Mutating a nanobody against a staphylococcal DUF1659 protein

The target is a DUF1659 domain-containing protein from Staphylococcus, possibly a single domain of it: MNGINQLTVTFSRSFAGPDGKVKNFSRRFANINPQATTEQIKAFKVALENMLGEQFTTIELNKSEIVH

The starting binder is a nanobody (VHH): EVQLLESGGGLVQPGGSLRLSCAASGRTSSIYMMGWFRQAPGKGREFVATIFELVGTTYYGDSVKGRFTISRDNSKNTAYLQMNSLRAEDTAVYYCAAVSRRPGSSIYSGVDSYWGQGTQVTVSS

This is the structural model for those sequences.
């Protein structure tokens, strides 16, 4: 499929583990609508935090595109 | 205010299918995410599936991926969970959840969560 955009969104946070070392927790969402705005992605994060009782500090966006 | 009413639960044999419905009423235009959770006896509440209309996506818990499908009919303010290939471990009370924008607040700081009363799904031979 020519010209397909793919957007993957990762929400993550760091916390101290039982051994005192920093641990990371993340949730990855592949196949997000590539036309989603940053505002919509932040709304998604807030909804997930509220629904799941989780907190995330970092949003990572990975976009890929087939160029011809 | 939003009210959620689940339906469609019941007793089904392993390998069977059920379709759950969650009808939203009240100020439904502010809802921007709906989802399903479940709680089996003696266990914590487990995330099952969510649909997020603003970015056009669905997301599933690992234990149900490939077997369950979430969808939403915005004209009826209703979310559906199609559950196929049911297993004994899918036995639980299934809860619908919704997140809405709080009136007068930005979506970054002013959201409300709503939960239904639950519907029992029992998978047993």
């Amino acid at each position: 499929m020519n010209g397909i955009n793919q957007l993957t969104v990762t929400f993550s946070r760091s916390f101290a583990g039982p051994d005192g070392k920093v641990k990371n927790f993340s949730r990855r969402f592949a196949n997000i609508n590539p036309q989603a705005t940053t505002e919509q992605i932040k709304a998604f994060k807030v909804a997930l935090e509220n629904m799941l009782g989780e907190q995330f500090t970092t949003i990572e966006l990975n976009k890929s595109e087939i160029v011809h | 205010e939003v009210q959620l009413l689940e339906s469609g639960g019941g007793l089904v044999q392993p390998g069977g299918s059920l379709r759950l419905s969650c009808a939203a009423s009240g100020r439904t235009s502010s809802i921007y995410m709906m989802g399903w959770f479940r709680q089996a006896p003696g266990k914590g509440r487990e995330f099952v599936a969510t649909i997020f209309e603003l970015v056009g996506t669905t997301y599933y818990g690992d234990s149900v991926k490939g077997r369950f499908t979430i969808s939403r009919d915005n004209s009826k303010n209703t979310a559906y969970l199609q559950m196929n290939s049911l297993r004994a471990e899918d036995t639980a009370v299934y809860y619908c959840a919704a997140v809405s924008r709080r009136p007068g607040s930005s979506i970054y700081s002013g959201v409300d969560s709503y939960w239904g009363q639950g519907t029992q799904v029992t998978v047993s031979s």

The site on the target spans a strand (R27 to F29), a loop including I32, N33 and A36, and a helical stretch from E39 to L52. All structures and outcomes here are a structural model's predictions, plausible but not confirmed by measurement.

Residues are numbered sequentially along each chain, not by an antibody scheme, and CDR1 to CDR3 are the nanobody's binding loops. Mutations are always in the binder. Each variant is made from, and compared with, the best design so far, called the incumbent. The first incumbent is the starting nanobody, which has no reliable placement on the target.

1. Problem: What does Y59R do, replacing a CDR2 tyrosine that has no established contacts? Solution: Predicted binding is reduced, and the starting design stays. Neither version can be placed with confidence, so contacts cannot explain the difference.

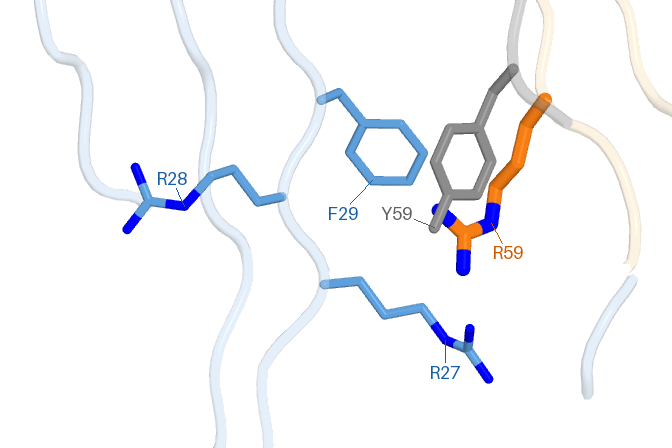
Y59R near target R27, R28 and F29, with the old side chain gray, the new one orange and target residues blue. In every panel, a dashed line is a polar contact in that particular model; a bond that most other predictions lack is treated as absent in the text.

2. Problem: How does Y32L+F52L+V99I fare, changing one residue in each CDR, none with a known partner? Solution: The combination is predicted to be neutral and is not kept. With these aliphatic side chains, the nanobody still lacks a defined position on the target.

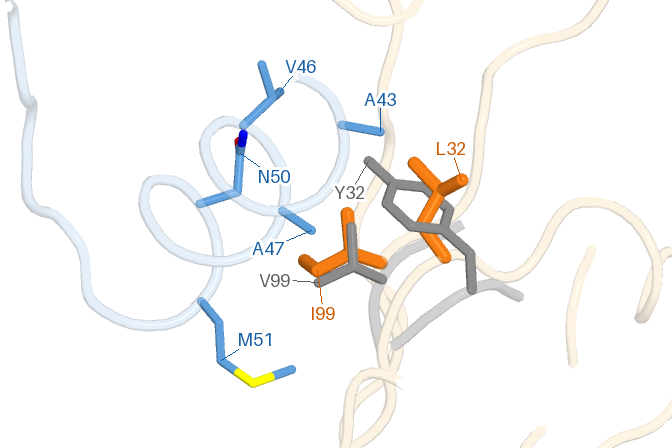
V99I and Y32L with target A43, V46, A47, N50 and M51.

3. Problem: What follows from Y32E+F52Y+V55L, which adds an acid to CDR1 and a hydroxyl and a longer branch to CDR2, where contacts are still undefined? Solution: Predicted binding is improved, and this variant becomes the incumbent. A credible pose appears. Binder Y52 lies against target F44 and A47 and hydrogen-bonds to the F44 backbone, L55 meets target A36, Q40 and F44, and E32 grazes target A47. Covering the hydrophobic F44 probably helps, though no single mutation can be credited.

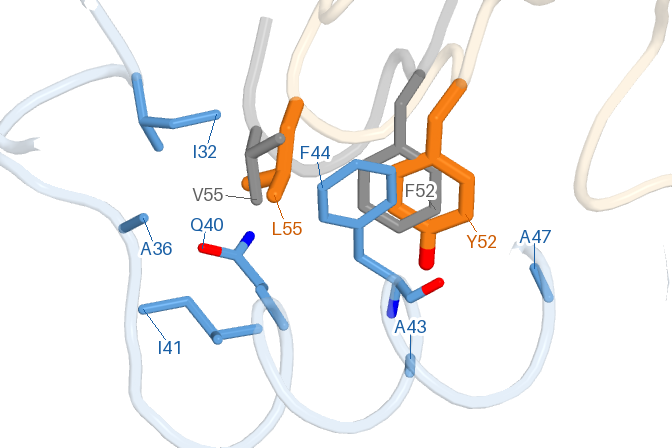
V55L and F52Y among target I32, A36, Q40, F44 and A47.

4. Problem: Binder G35 in CDR1 just reaches target M51, and T50 in CDR2 brushes target L48 and M51. What is the effect of G35T+T50V? Solution: The pair is predicted to impair binding severely and is dropped. The pose becomes uncertain. There may be no room for a branched side chain in place of glycine, but the loss of the T50 hydroxyl could also matter.

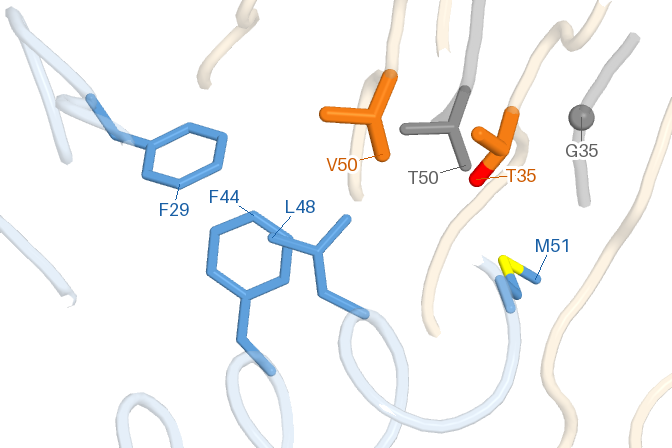
T50V and G35T beside target F29, F44, L48 and M51.

5. Problem: Binder Y59 rests on target R27 and F29 and hydrogen-bonds to R27, while Y108 in CDR3 contacts target K42 and V46. What happens with Y59K+Y108H? Solution: Predicted binding is reduced, so the incumbent stands. No dependable pose remains. Lysine removes an aromatic ring and brings positive charge toward target R27, a plausible cost that cannot be separated from the histidine's effect.

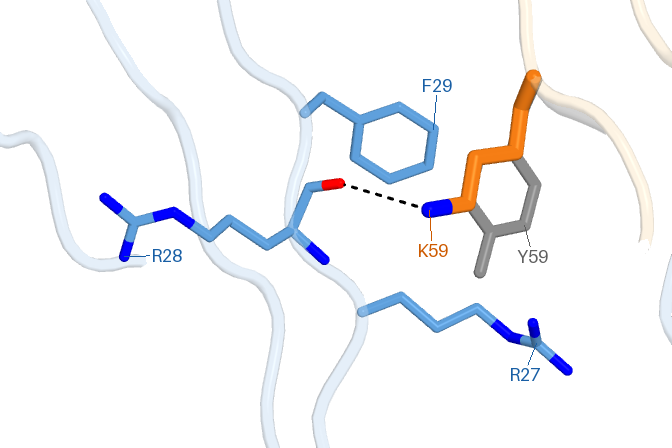
Y59K next to target R27, R28 and F29.

6. Problem: Binder V111 in CDR3 sits against target N50. How does the similarly shaped but polar V111T compare? Solution: It is predicted to be deleterious, and valine stays. T111 forms a hydrogen bond to target N50 in place of the nonpolar contact. That bond probably fails to repay the lost packing and the cost of taking water away from polar groups.

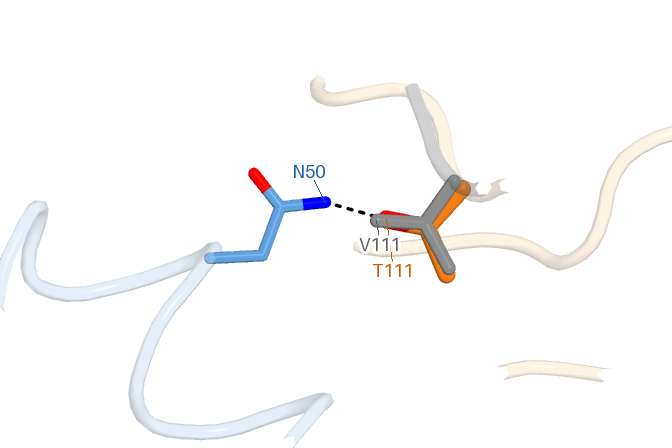
V111T alongside target N50.

7. Problem: Binder G35 skims target M51, L55 covers target A36, Q40 and F44, and I107 in CDR3 meets target A43 and V46. What does G35V+L55S+I107L do? Solution: Predicted binding is greatly reduced, and the variant is discarded. It cannot be placed reliably. Serine likely gives up hydrophobic contact, and position 35 again gains bulk, but the share of each mutation is unknown.

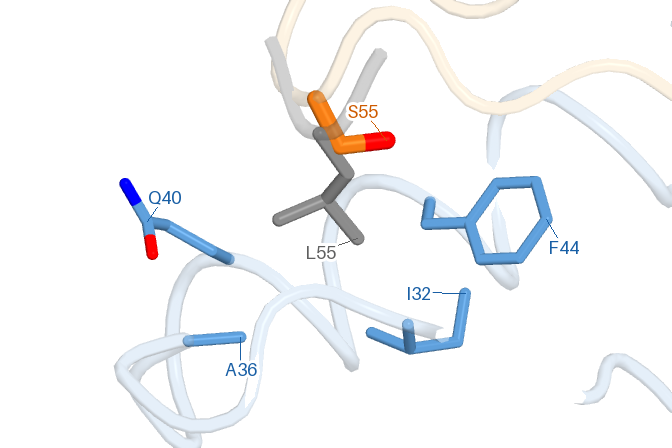
L55S, with the variant laid onto the incumbent's pose, near target I32, A36, Q40 and F44.

8. Problem: Binder Y52 contacts target F44 and A47 and bonds to the F44 backbone. What comes of removing its hydroxyl with Y52F? Solution: This reversion is predicted to impair binding, so tyrosine is retained. Confidence in the pose is lost. The lone change shows that the hydroxyl matters in this design, perhaps by helping to orient the ring on the target helix.

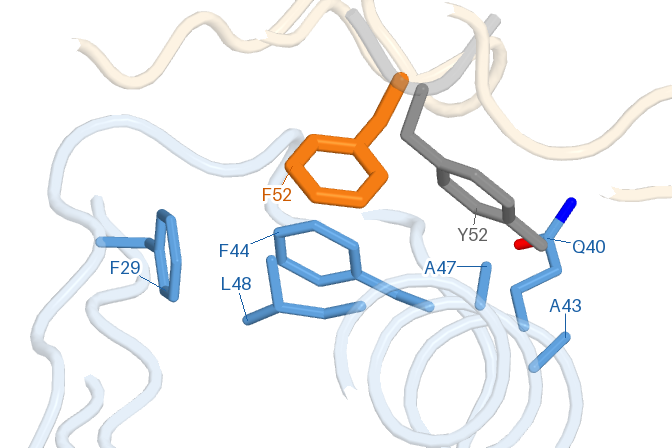
Y52F with target Q40, A43, F44, A47 and L48.

9. Problem: What does Y59R do in the present incumbent, where binder Y59 engages target R27 and F29? Solution: It is predicted to be strongly deleterious and is not adopted. The nanobody loses its defined placement. Arginine probably repels target R27 while also giving up the ring that lies against target F29.

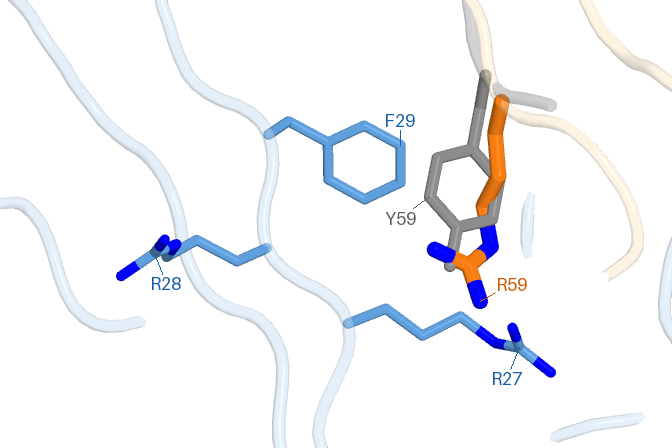
Y59R beside target R27, R28 and F29.

10. Problem: Binder L54 in CDR2 leans on target Q40. How does the smaller, polar L54S fare? Solution: Predicted binding is essentially unchanged, and the incumbent keeps leucine. S54 makes only slight contact with target Q40, while binder Y108 gains a hydrogen bond to the backbone of target E39. Either the leucine contributes little or the new bond offsets its loss.

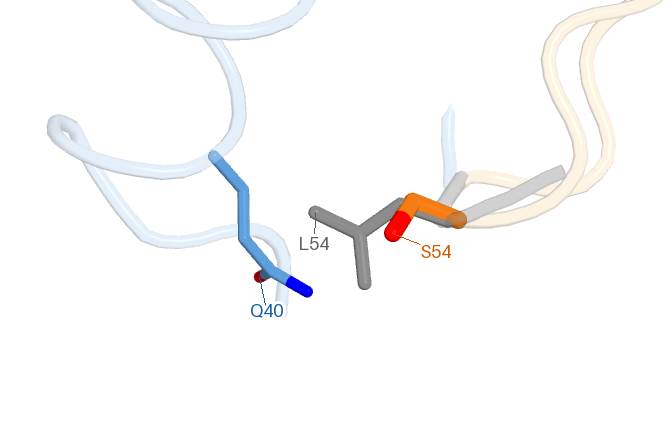
L54S next to target Q40.

11. Problem: Binder T57 in CDR2 touches target I32 and F44. What happens when T57V swaps its hydroxyl for a methyl group? Solution: Predicted binding is greatly improved, making this the new incumbent. V57 keeps those contacts and adds target F29. Binder Y108 also settles against target E39 and bonds to its backbone. Valine likely suits this hydrophobic patch because it keeps threonine's shape without burying a polar group.

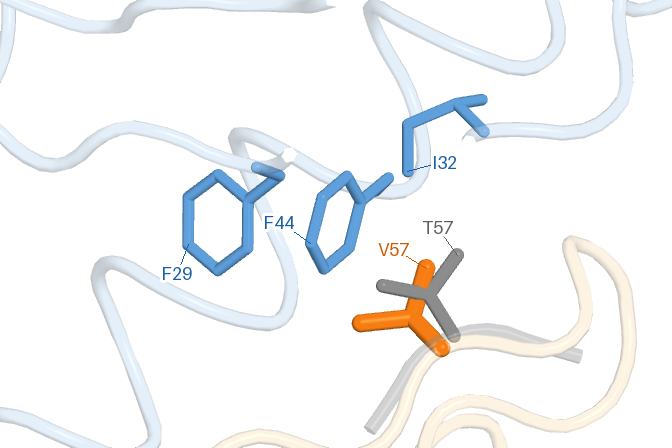
T57V among target F29, I32 and F44.

12. Problem: Binder Y52 now lies on target F44 and A47 without its earlier hydrogen bond, and Y59 still engages target R27 and F29. What results from Y52W+Y59N? Solution: The pair is predicted to be highly deleterious, and both tyrosines stay. No trustworthy pose emerges. Tryptophan may be too bulky against the helix, or asparagine too short to cover the strand.

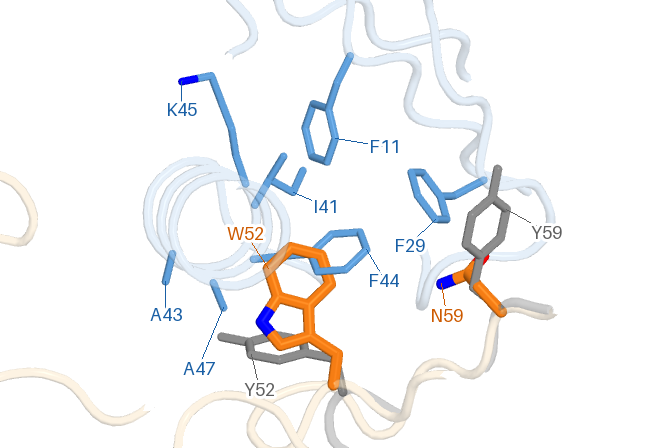
Y52W+Y59N, laid onto the incumbent's pose, with target residues including F11, F29, F44 and A47.

13. Problem: In CDR1, binder M33 nestles among target F44, A47, L48 and M51, and M34 grazes target M51. Binder Y108 contacts target E39 and K42, bonding to the E39 backbone. What does M33V+M34W+Y108R do? Solution: Predicted binding is sharply reduced, and the incumbent remains. The placement becomes unreliable. Possible causes include shorter reach at 33, crowding at 34, and a positive charge near target K42.

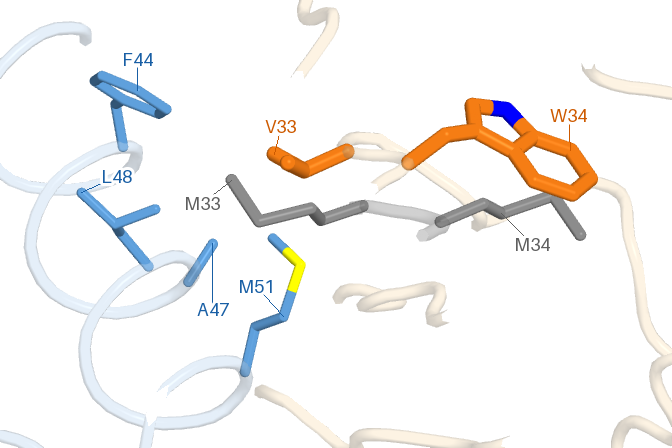
M33V and M34W with target F44, A47, L48 and M51.

14. Problem: What about M33T alone, replacing the methionine that spans target F44, A47, L48 and M51? Solution: It is predicted to impair binding greatly and is rejected. T33 still meets target A47 and M51 but misses F44 and L48. Binder I107 trades target V46 for E39, and Y108 loses its backbone bond to that glutamate. Methionine's long, flexible, nonpolar chain appears to fill a space that a short branched residue cannot.

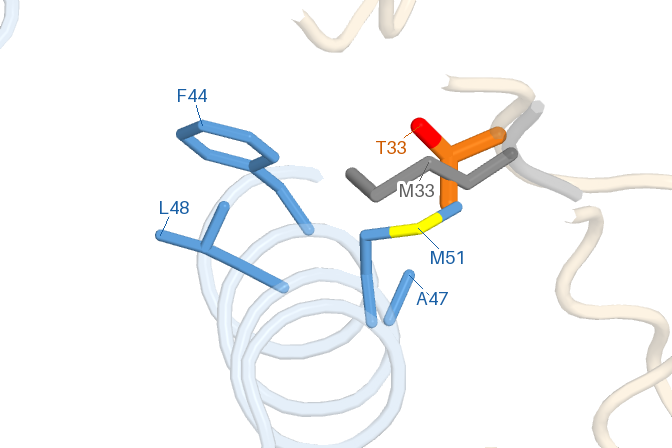
M33T amid target F44, A47, L48 and M51.

15. Problem: Binder L55 contacts target I32, A36, Q40 and F44, while S106 in CDR3 has no consistent partner. How does L55I+S106G compare? Solution: The pair is predicted to be beneficial and becomes the incumbent. I55 keeps leucine's contacts and adds a backbone-to-backbone hydrogen bond with target N33, and G106 lightly touches target E39. Binder F37 gains target L52, although binder A97 loosens from target M51, V99 from target N50, and Y108 loses its bond to target E39. Isoleucine may seat CDR2 better, or glycine may relax CDR3; neither is tested alone.

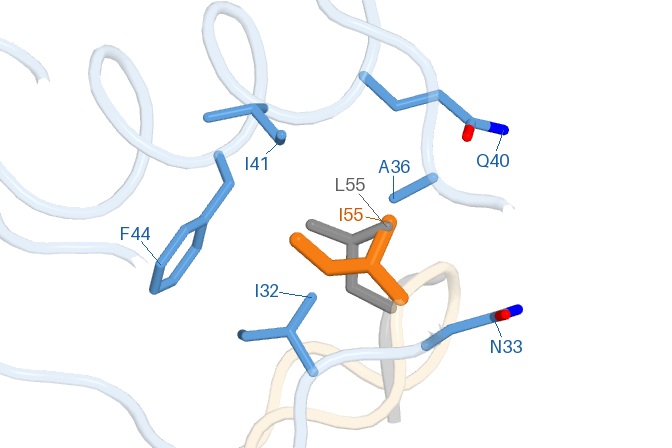
L55I with target I32, N33, A36, Q40 and F44.

16. Problem: Binder V57 sits among target F29, I32 and F44, and Y59 lies on target R27 and F29, bonding to R27. What is the effect of V57I+Y59F? Solution: Predicted binding is reduced, and neither mutation is kept. Both residues retain their neighbors, but the bond to target R27 disappears, as does binder F37's contact with target L52. The missing hydroxyl is a likely cost, though the larger isoleucine may contribute.

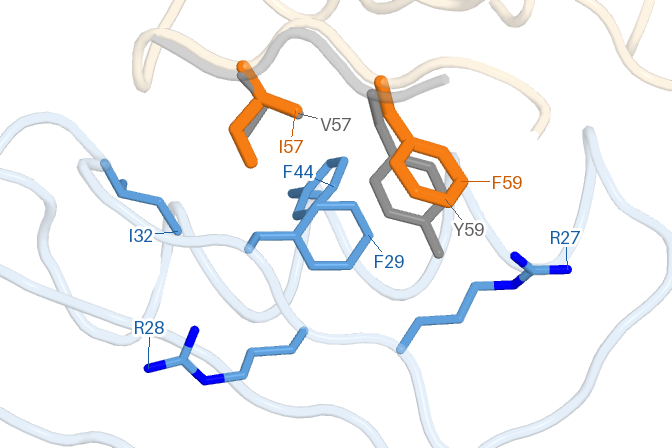
V57I+Y59F near target R27, F29, I32 and F44.

17. Problem: Binder Y52 rests on target F44 and A47. In CDR3, A97 brushes target M51 and R101 bonds to the backbone of target A43. What follows from Y52F+A97D+R101P? Solution: The combination is predicted to impair binding, leaving the incumbent in place. F52 adds target A43, and binder D97 and T50 press on target M51, but P101 has no lasting contact. Binder F37, V99 and V111 lose their packing with target L52, M51 and V46, respectively. The lost arginine bond, a charge beside methionine or the missing hydroxyl could each be responsible.

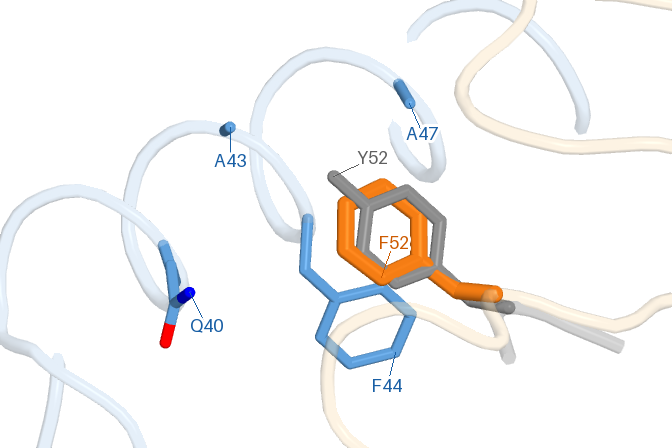
Y52F beside target Q40, A43, F44 and A47.

18. Problem: Binder I55 contacts target I32, A36, Q40 and F44 and shares a backbone bond with target N33. What does the aromatic I55F do? Solution: Predicted binding is reduced, so isoleucine stays. F55 keeps the packing partners but loses the N33 bond, and binder F37 leaves target L52. Gains elsewhere do not compensate: binder Y52 bonds to the backbone of target F44, Y59 reaches target L52, and A97 meets target M51. The bulky ring probably nudges CDR2 out of line with the target loop.

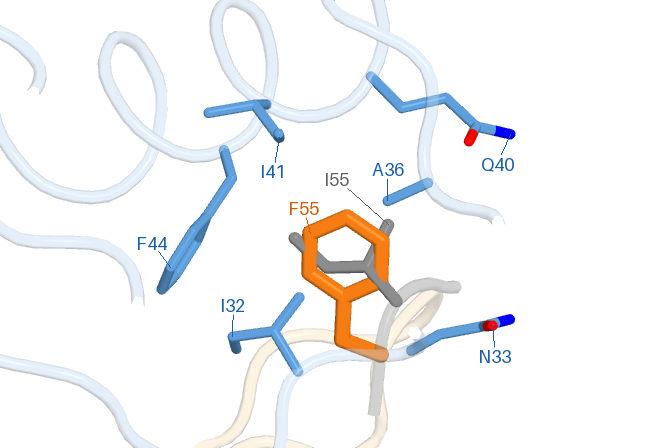
I55F among target I32, N33, A36, Q40 and F44.

The best design overall is variant 15, which carries Y32E+F52Y+V55I+T57V+S106G relative to the start: EVQLLESGGGLVQPGGSLRLSCAASGRTSSIEMMGWFRQAPGKGREFVATIYELIGVTYYGDSVKGRFTISRDNSKNTAYLQMNSLRAEDTAVYYCAAVSRRPGSGIYSGVDSYWGQGTQVTVSS

Its predicted binding is greatly improved over the starting nanobody's, and its interface is modelled with moderate confidence.

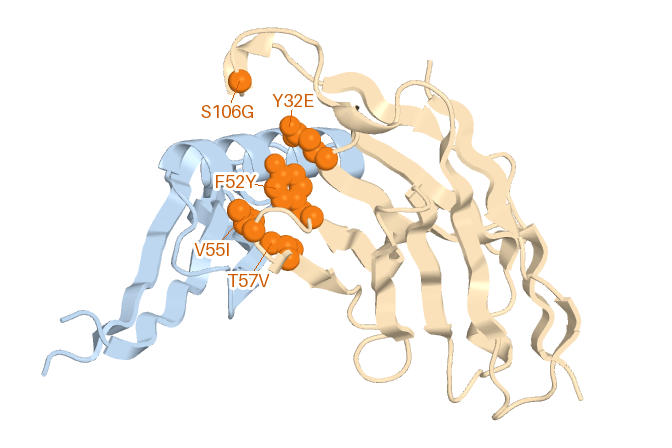
The final complex, with the target pale blue, the binder pale orange and side chains that differ from the start as orange spheres.

What does this target want from a binder? The predictions favor well-fitted nonpolar cover for target F44 and its neighbors, with hydrogen bonds around the edge. Single mutations give the clearest support to a long methionine at binder position 33 against the helix, valine at 57 against target F29, I32 and F44, and tyrosines at 52 and 59, the latter bonding to target R27. Position 55 favors a medium aliphatic side chain, with isoleucine accompanying a backbone bond to target N33, and position 111 favors valine over threonine.

Other contacts are less directly tested. Binder framework residues F37 and F47 cover target L52, binder V99 and I107 line the helix, and binder R101 bonds to the backbone of target A43. Binder position 54 appears to tolerate serine as well as leucine.

The predictions argue against positive charge at binder position 59, short branched residues at 33, phenylalanine at 52 or 55, and threonine at 57 or 111. Enlarging binder G35 also looks risky, though it is only tried in combination. An added hydrogen bond is not enough in itself, and the favored designs keep the hydrophobic fit intact.